The target is a bacterial nucleoside 2-deoxyribosyltransferase.

Target sequence: MESKLTIYLAGPLFTEAERIWNKRLGDELVTLIPNAEVFLPQVQAMKHMKAASVDFQSLVDDCIRSLERAHVIVVVRDGSDADSGTCWECGYGYAKRKRIIGVRTDFRGSEDEGLNAMLRRTCSKVIYHPSTREDPASLAREIAAHISDSEPG

Starting minibinder: GEEEEEEEEEEKMRLYEEMKAAIEKLIADPNMSYDEKVDEMARVFMELMEELEEKGSRRAKKFLGILFSYFMFELVEAEDARN

Here is the predicted structure of the unmutated complex.
């Protein structure tokens, strides 16, 4: 088959609004990029929560395998400080030499100096898209454009 | 108060020392590949994070995540220096 472009979409996933938005962005990426596959950690989390027992290690192992497979990591970095999941995903992806595209839709500035330095060091590109009034299709087009510019396919 | 602040600093120091000991051991290990070292650091991180999930320490979880990223920077720099 045609080679697949695997995208790991990292970001806050604790609220319903965050999960809905992440899913919409993922769906738009799949629509815009031929043969793209998007991994959403929240999908795996919900899958494990529906099982008879929650197994944190299995969830983490699924995320690690997905990060290892990923060609691109998209990191949604909204809010005033980082969450632990986004930080480790960035660090792990950086150490695995993955291409990391940061995304910030929060129009507020970030005053977290440690997070700002981490993003600058781990991300090959940070897309600032400060309006939440736009549907995720506009943001997905920007992400897709940056993916196309840097690599074939 | 002062007791909560001191307990938080002790927890952070413990996390720092455990991650530091792990990365020093991994960097020094000539029989592990770079990818294996990265994966092992991730496993150490996850064991500590699972411990924090059981205890419910939210502030320590944020600290551990940032700490992990910075130790990943060290691991990358050590590998790049070899090549």
């Amino acid at each position: 088959m045609e080679s697949k472009l695997t995208i790991y979409l990292a970001g806050p996933l604790f609220t319903e609004a965050e999960r809905i938005w992440n899913k919409r962005l993922g769906d738009e990426l799949v629509t815009l990029i031929p043969n793209a596959e998007v991994f959403l950690p929240q999908v795996q989390a919900m899958k494990h929560m529906k099982a008879a027992s929650v197994d944190f290690q299995s969830l983490v192992d699924d995320c690690i395998r997905s990060l290892e497979r990923a060609h691109v990591i998209v990191v949604v970095r909204d809010g005033s400080d980082a969450d632990s999941g986004t930080c480790w995903e960035c660090g792990y992806g950086y150490a695995k030499r993955k291409r990391i595209i940061g995304v910030r839709t929060d129009f507020r500035g970030s005053e977290d100096e440690g997070l700002n330095a981490m993003l600058r060091r781990t991300c090959s590109k940070v897309i600032y898209h400060p309006s939440t009034r736009e549907d995720p299709a506009s943001l997905a087009r920007e992400i897709a454009a940056h993916i196309s510019d840097s690599e074939p396919g | 108060g002062e007791e909560e602040e001191e307990e938080e600093e002790e927890e952070k120091m413990r996390l720092y020392e455990e991650m530091k000991a792990a990365i020093e051991k991994l960097i020094a290990d000539p029989n592990m590949s770079y990818d294996e070292k990265v994966d092992e650091m991730a496993r150490v991180f996850m064991e500590l994070m699972e411990e924090l999930e059981e205890k419910g320490s939210r502030r320590a979880k944020k600290f551990l995540g940032i700490l992990f990223s910075y130790f990943m920077f060290e691991l990358v720099e050590a590998e790049d220096a070899r090549n």

The structures here are modeled rather than measured, so every effect on binding is a prediction too.

Problem: What do A42P/E50D in the binder's second helix and V76T in its third do together?

Solution: The calculation strongly disfavors this candidate. P42 adds contact with target I64, but D50 lets go of target F56, T76 loses target A95, and the binder's salt bridges from D35 to target K96 and E77 to target R121 disappear. Proline may distort the helix, though the swaps cannot be judged separately.

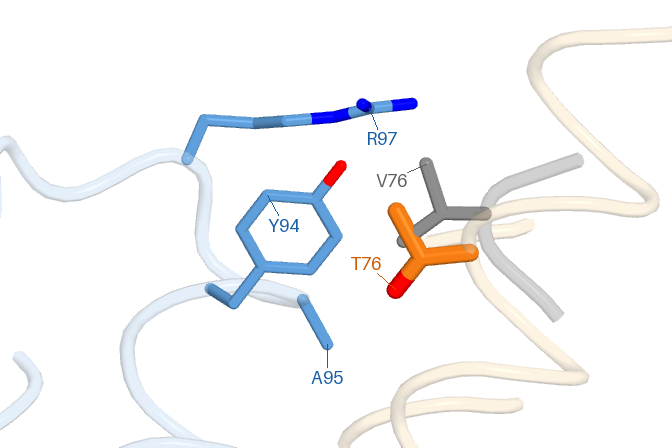
V76T beside target Y94, A95 and R97, with the old side chain gray, the new one orange and target residues blue. In every panel, a dashed line is a polar contact in that particular model; the text goes by what most predictions agree on, which may be fewer bonds.

Problem: How does V38T, in the second helix, compare with the start?

Solution: It is less likely to bind, by the model. Valine rests against target Y92, A95 and K96, while the similarly sized threonine trades those contacts for a hydrogen bond to K96. That bond may not repay the cost of tucking a hydroxyl into a largely nonpolar spot.

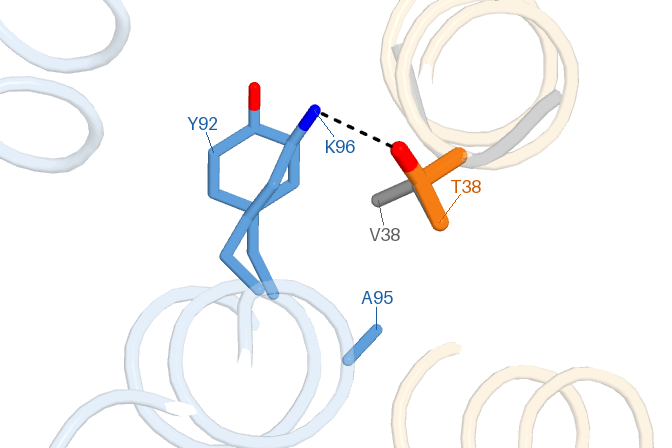
V38T with target Y92, A95 and K96.

Problem: What happens with F68R/V76K/D80E along the third helix?

Solution: The candidate is heavily disfavored, and the model cannot place it reliably. Originally, binder F68 lies against target W88, G91 and Y92, V76 meets target Y94 and A95, and D80 pairs with target R97. Putting charges on two hydrophobic patches is a plausible cause.

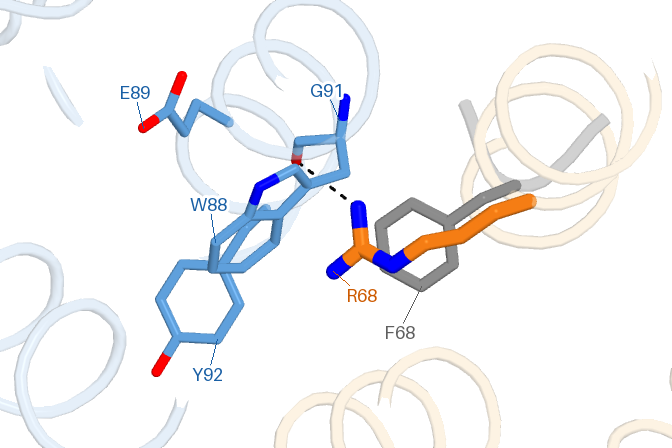
F68R with target W88, E89, G91 and Y92.

Problem: Where does M49N/E50M/M72L, spanning both helices, leave the design?

Solution: Binding becomes less likely in the model. L72 keeps methionine's contacts with target G91 and A95, but N49 loses a faint touch on target F56, and M50 leaves F56 to graze target Q57. Uncovering that aromatic ring may explain the decline.

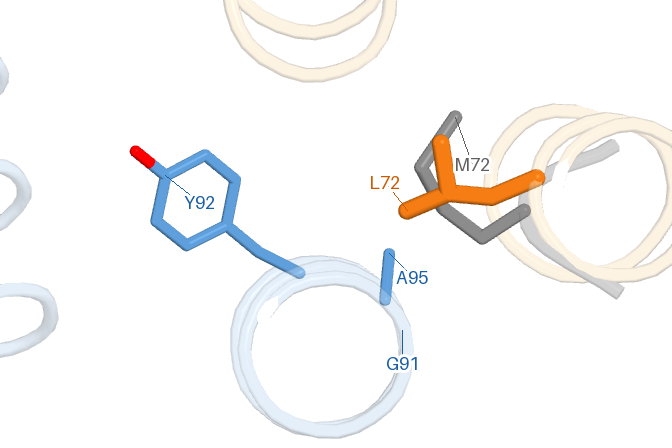
M72L with target G91, Y92 and A95.

Problem: How does Y34D/D35L/D80W fare at the edge of the interface?

Solution: It is far less likely to bind, by the model, which finds no dependable arrangement for the pair. The swaps remove binder Y34, which hydrogen-bonds to the backbone of target A95, and the aspartates that pair with target K96 and R97. Losing these polar anchors together probably matters.

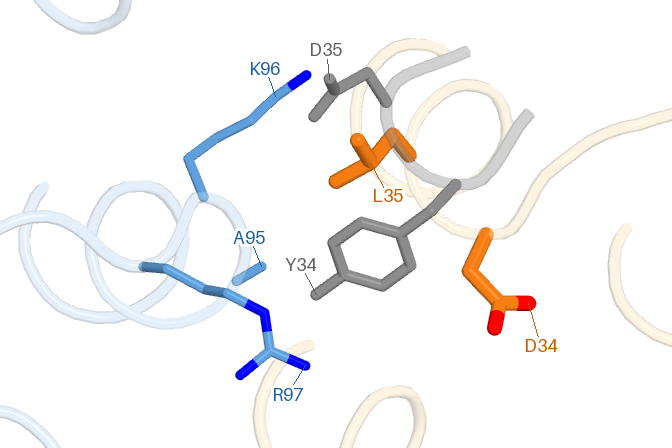
D35L and Y34D with target A95, K96 and R97.

Problem: What comes of Y34V/M49Q in the second helix with G65I in the third?

Solution: The calculation disfavors it by a wide margin. V34 loses tyrosine's hold on target A95, and Q49 has no lasting partner. I65 presses against target S84, C87 and W88, which glycine only skims. The extra bulk could crowd the helix, or the missing tyrosine could be responsible.

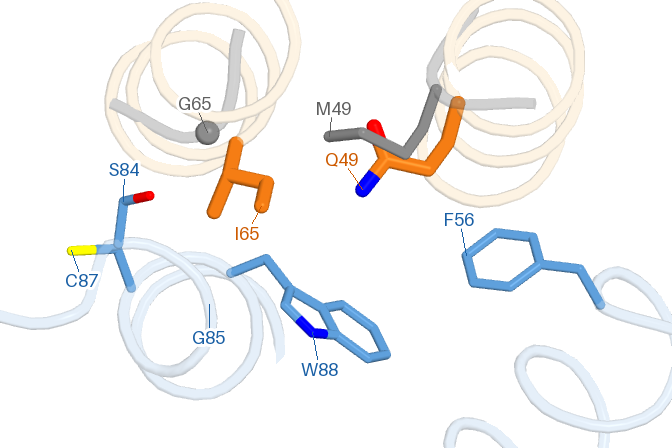
G65I and M49Q with target F56, S84, G85, C87 and W88.

Problem: What is the effect of A42F/K62Y/D80E?

Solution: This candidate is disfavored by the calculation. F42 reaches beyond target Y92 to V60, I64 and W88, and Y62 settles against target D83 and S84. However, the salt bridges from binder K62 to target D81 and binder D80 to target R97 are gone. The added surface apparently does not offset the lost charge pairs.

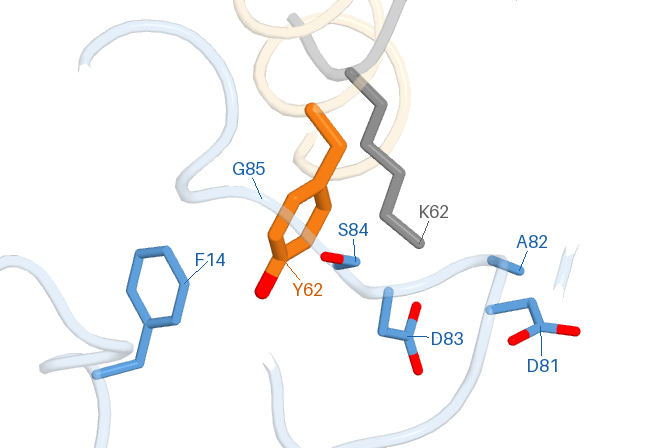
K62Y with target F14, D81, A82, D83, S84 and G85.

Problem: What does A42L do alone?

Solution: Predicted binding is essentially unchanged, so the start remains the best design so far. Leucine keeps alanine's contact with target Y92 and adds I64 and W88. There seems to be room for a larger side chain here, but little reward for filling it.

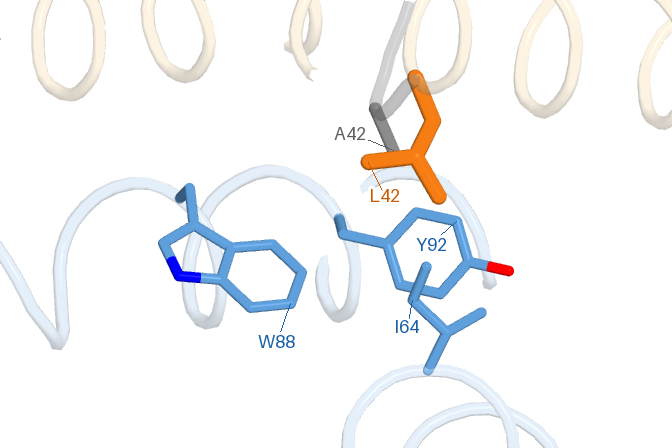
A42L with target I64, W88 and Y92.

Problem: How does the binder respond to F45Y/E50V/F73W?

Solution: The model rates it about level with the start, and it is set aside. Y45 stays against target W88 and adds a hydrogen bond to target S84, while V50 still covers target F56. W73 keeps target Y94, R121 and T122 but loses M118. Either the swaps are individually mild or their effects cancel.

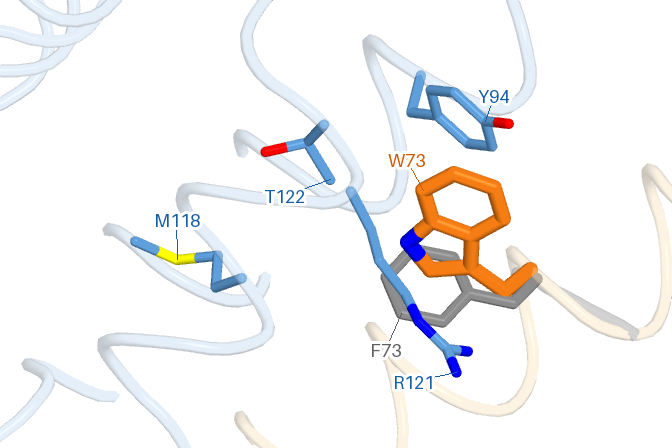
F73W with target Y94, M118, R121 and T122.

Problem: What does lengthening a second-helix acid with D39E do?

Solution: The longer version is less likely to bind, by the model. Both acids pair with target K96 and sit near the like-charged target E68, but only aspartate hydrogen-bonds to target Y92. Glutamate merely leans on it, suggesting that the acid's reach matters as well as its charge.

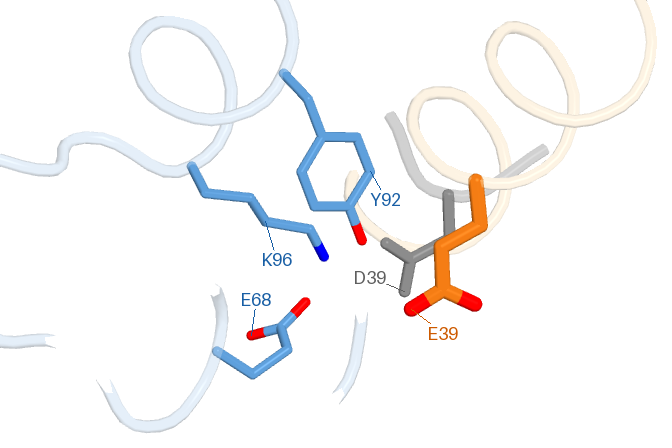
D39E with target E68, Y92 and K96.

Problem: What follows from S69V, in the middle of the third helix?

Solution: The calculation favors it, and it becomes the best design so far. Serine hydrogen-bonds to the backbone of target C87 and touches target M118. Valine gives up the bond and nestles against both residues, while binder I66 gains contact with target L115. This greasy patch seems to suit a small hydrophobic group better than a hydroxyl.

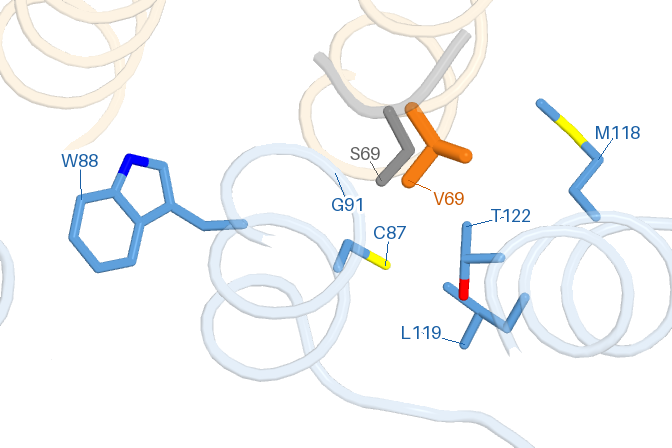
S69V with target C87, W88, G91, M118, L119 and T122.

Problem: With V69 in place, what does A42S/M46F/E53G do?

Solution: The candidate is more likely to bind, by the model, and all three swaps carry forward. S42 remains against target Y92 and hydrogen-bonds to target W88. F46 keeps methionine's contacts with target V60 and W88, though not F56 in this structure. Loop position 53 has no steady partner either way. The new bond or the rigid ring may help, but neither is tested alone.

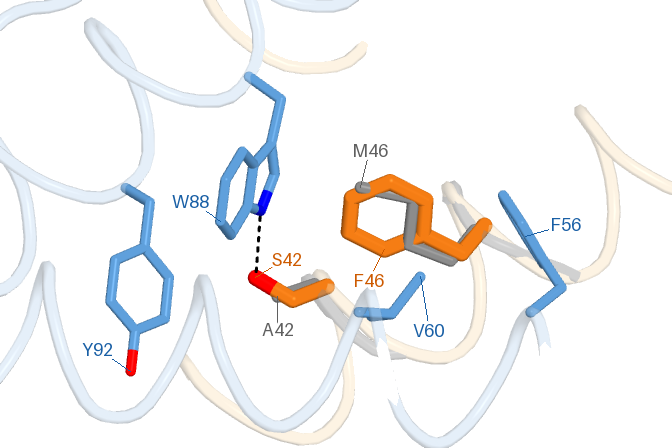
M46F and A42S with target F56, V60, W88 and Y92.

Problem: How does F46S/F68L/E77P compare with the best design so far?

Solution: Modeled binding becomes far less likely, and no trustworthy placement emerges. Both replaced phenylalanines lie against target W88, and binder E77 pairs with target R121. Shrinking that aromatic cover, removing a salt bridge and putting proline in a helix could each contribute.

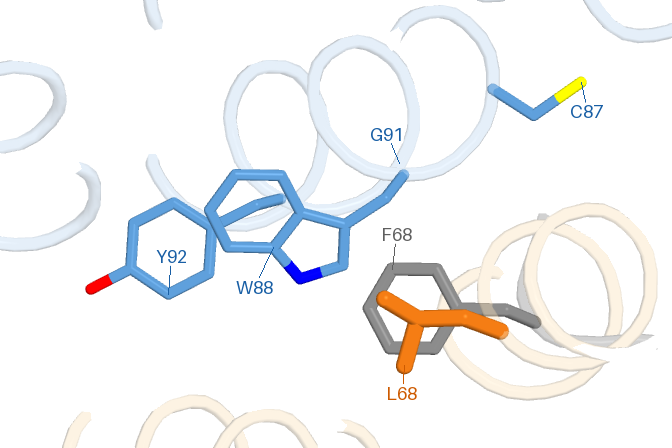
F68L with target C87, W88, G91 and Y92.

Problem: What about F68W/Y70F/V76W in the third helix?

Solution: The calculation sees little difference, so these swaps are not kept. W68 retains target W88, G91 and Y92 and adds a hydrogen bond to the W88 backbone. F70, like tyrosine, only brushes target M118. W76 keeps target Y94 but trades A95 for R97, whose salt bridge with binder D80 disappears. Gains and losses may balance.

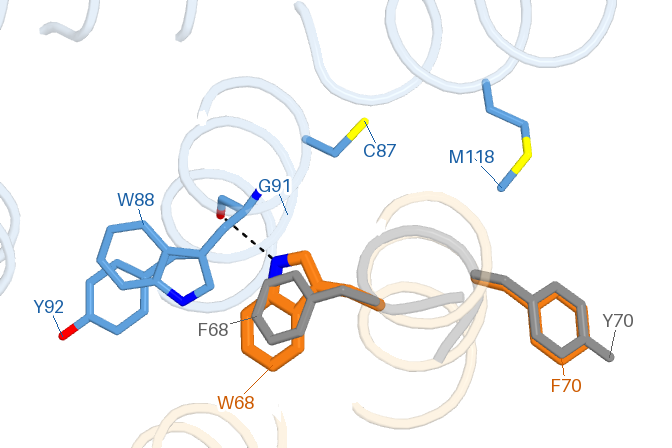
F68W and Y70F with target C87, W88, G91, Y92 and M118.

Problem: What does trimming the second helix with V38A do?

Solution: The candidate is about as likely to bind, by the model, and is not adopted. Alanine only grazes target Y92, A95 and K96, and binder M72 loses target A95. Valine's contacts thus look dispensable, which suggests that threonine's earlier penalty comes from its polarity.

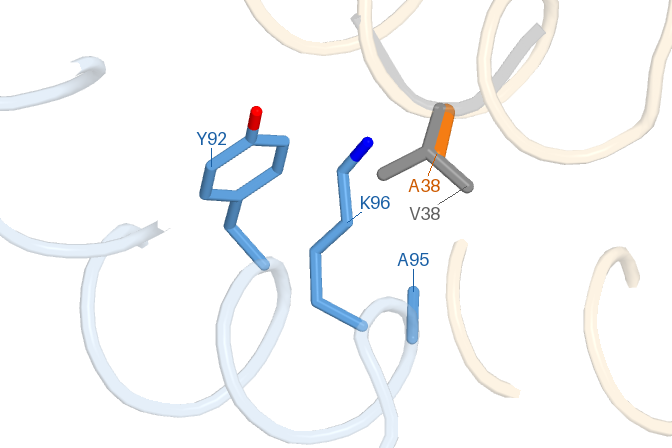
V38A with target Y92, A95 and K96.

Problem: What happens when V38A is joined by two third-helix lysines, in V38A/I66K/Y70K?

Solution: This combination is favored by the calculation and is kept. K66 gives up isoleucine's contact with target M118 but still lies along target L115 and forms a salt bridge with target D112, while binder K62 loses its bridge to target D81. K70 just skims M118, and A38 again makes only light contact. Since V38A alone is neutral, the lysines probably supply the gain, with the new bridge a plausible but unisolated cause.

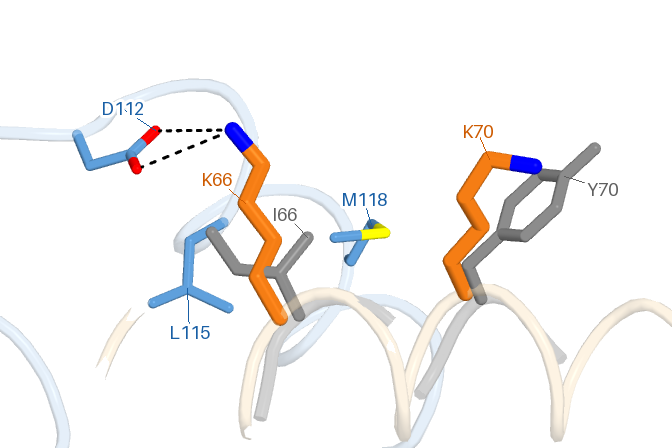
I66K and Y70K with target D112, L115 and M118.

That candidate is the best overall, carrying V38A/A42S/M46F/E53G/I66K/S69V/Y70K. By the model, it is far more likely to bind than the start, and its interface is predicted with confidence.

Final sequence: GEEEEEEEEEEKMRLYEEMKAAIEKLIADPNMSYDEKADEMSRVFFELMEELGEKGSRRAKKFLGKLFVKFMFELVEAEDARN

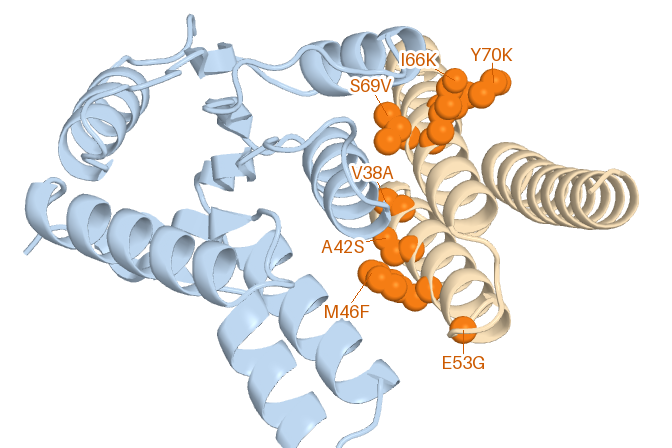
The final complex, with the target pale blue, the binder pale orange and side chains that differ from the start as orange spheres.

For this target, the predictions favor two helices that cover a hydrophobic center and meet the charges around it. Aromatic side chains at binder 45, 46 and 68 surround target W88, and another at 73 meets target Y94, M118, R121 and T122. Valine suits binder 69, against target C87, M118 and L119, while M72 and V76 cover target G91, Y94 and A95. Binder 42 accepts alanine or leucine, and in the best design holds a serine bonded to target W88.

Around the rim, the favored design keeps binder Y34 against target A95, aspartates at 35 and 39 for target K96, E77 for target R121 and D80 for target R97. It also places lysine at 66, where the chain can rest on target L115 while its charge reaches D112.

The predictions argue against threonine at binder 38 and glutamate at 39. Less directly, because the swaps come in groups, they also discourage helix prolines, charges at 68 and 76, bulk at 65, and stripping away the rim's polar anchors. Larger side chains and extra contacts do not by themselves improve predicted binding.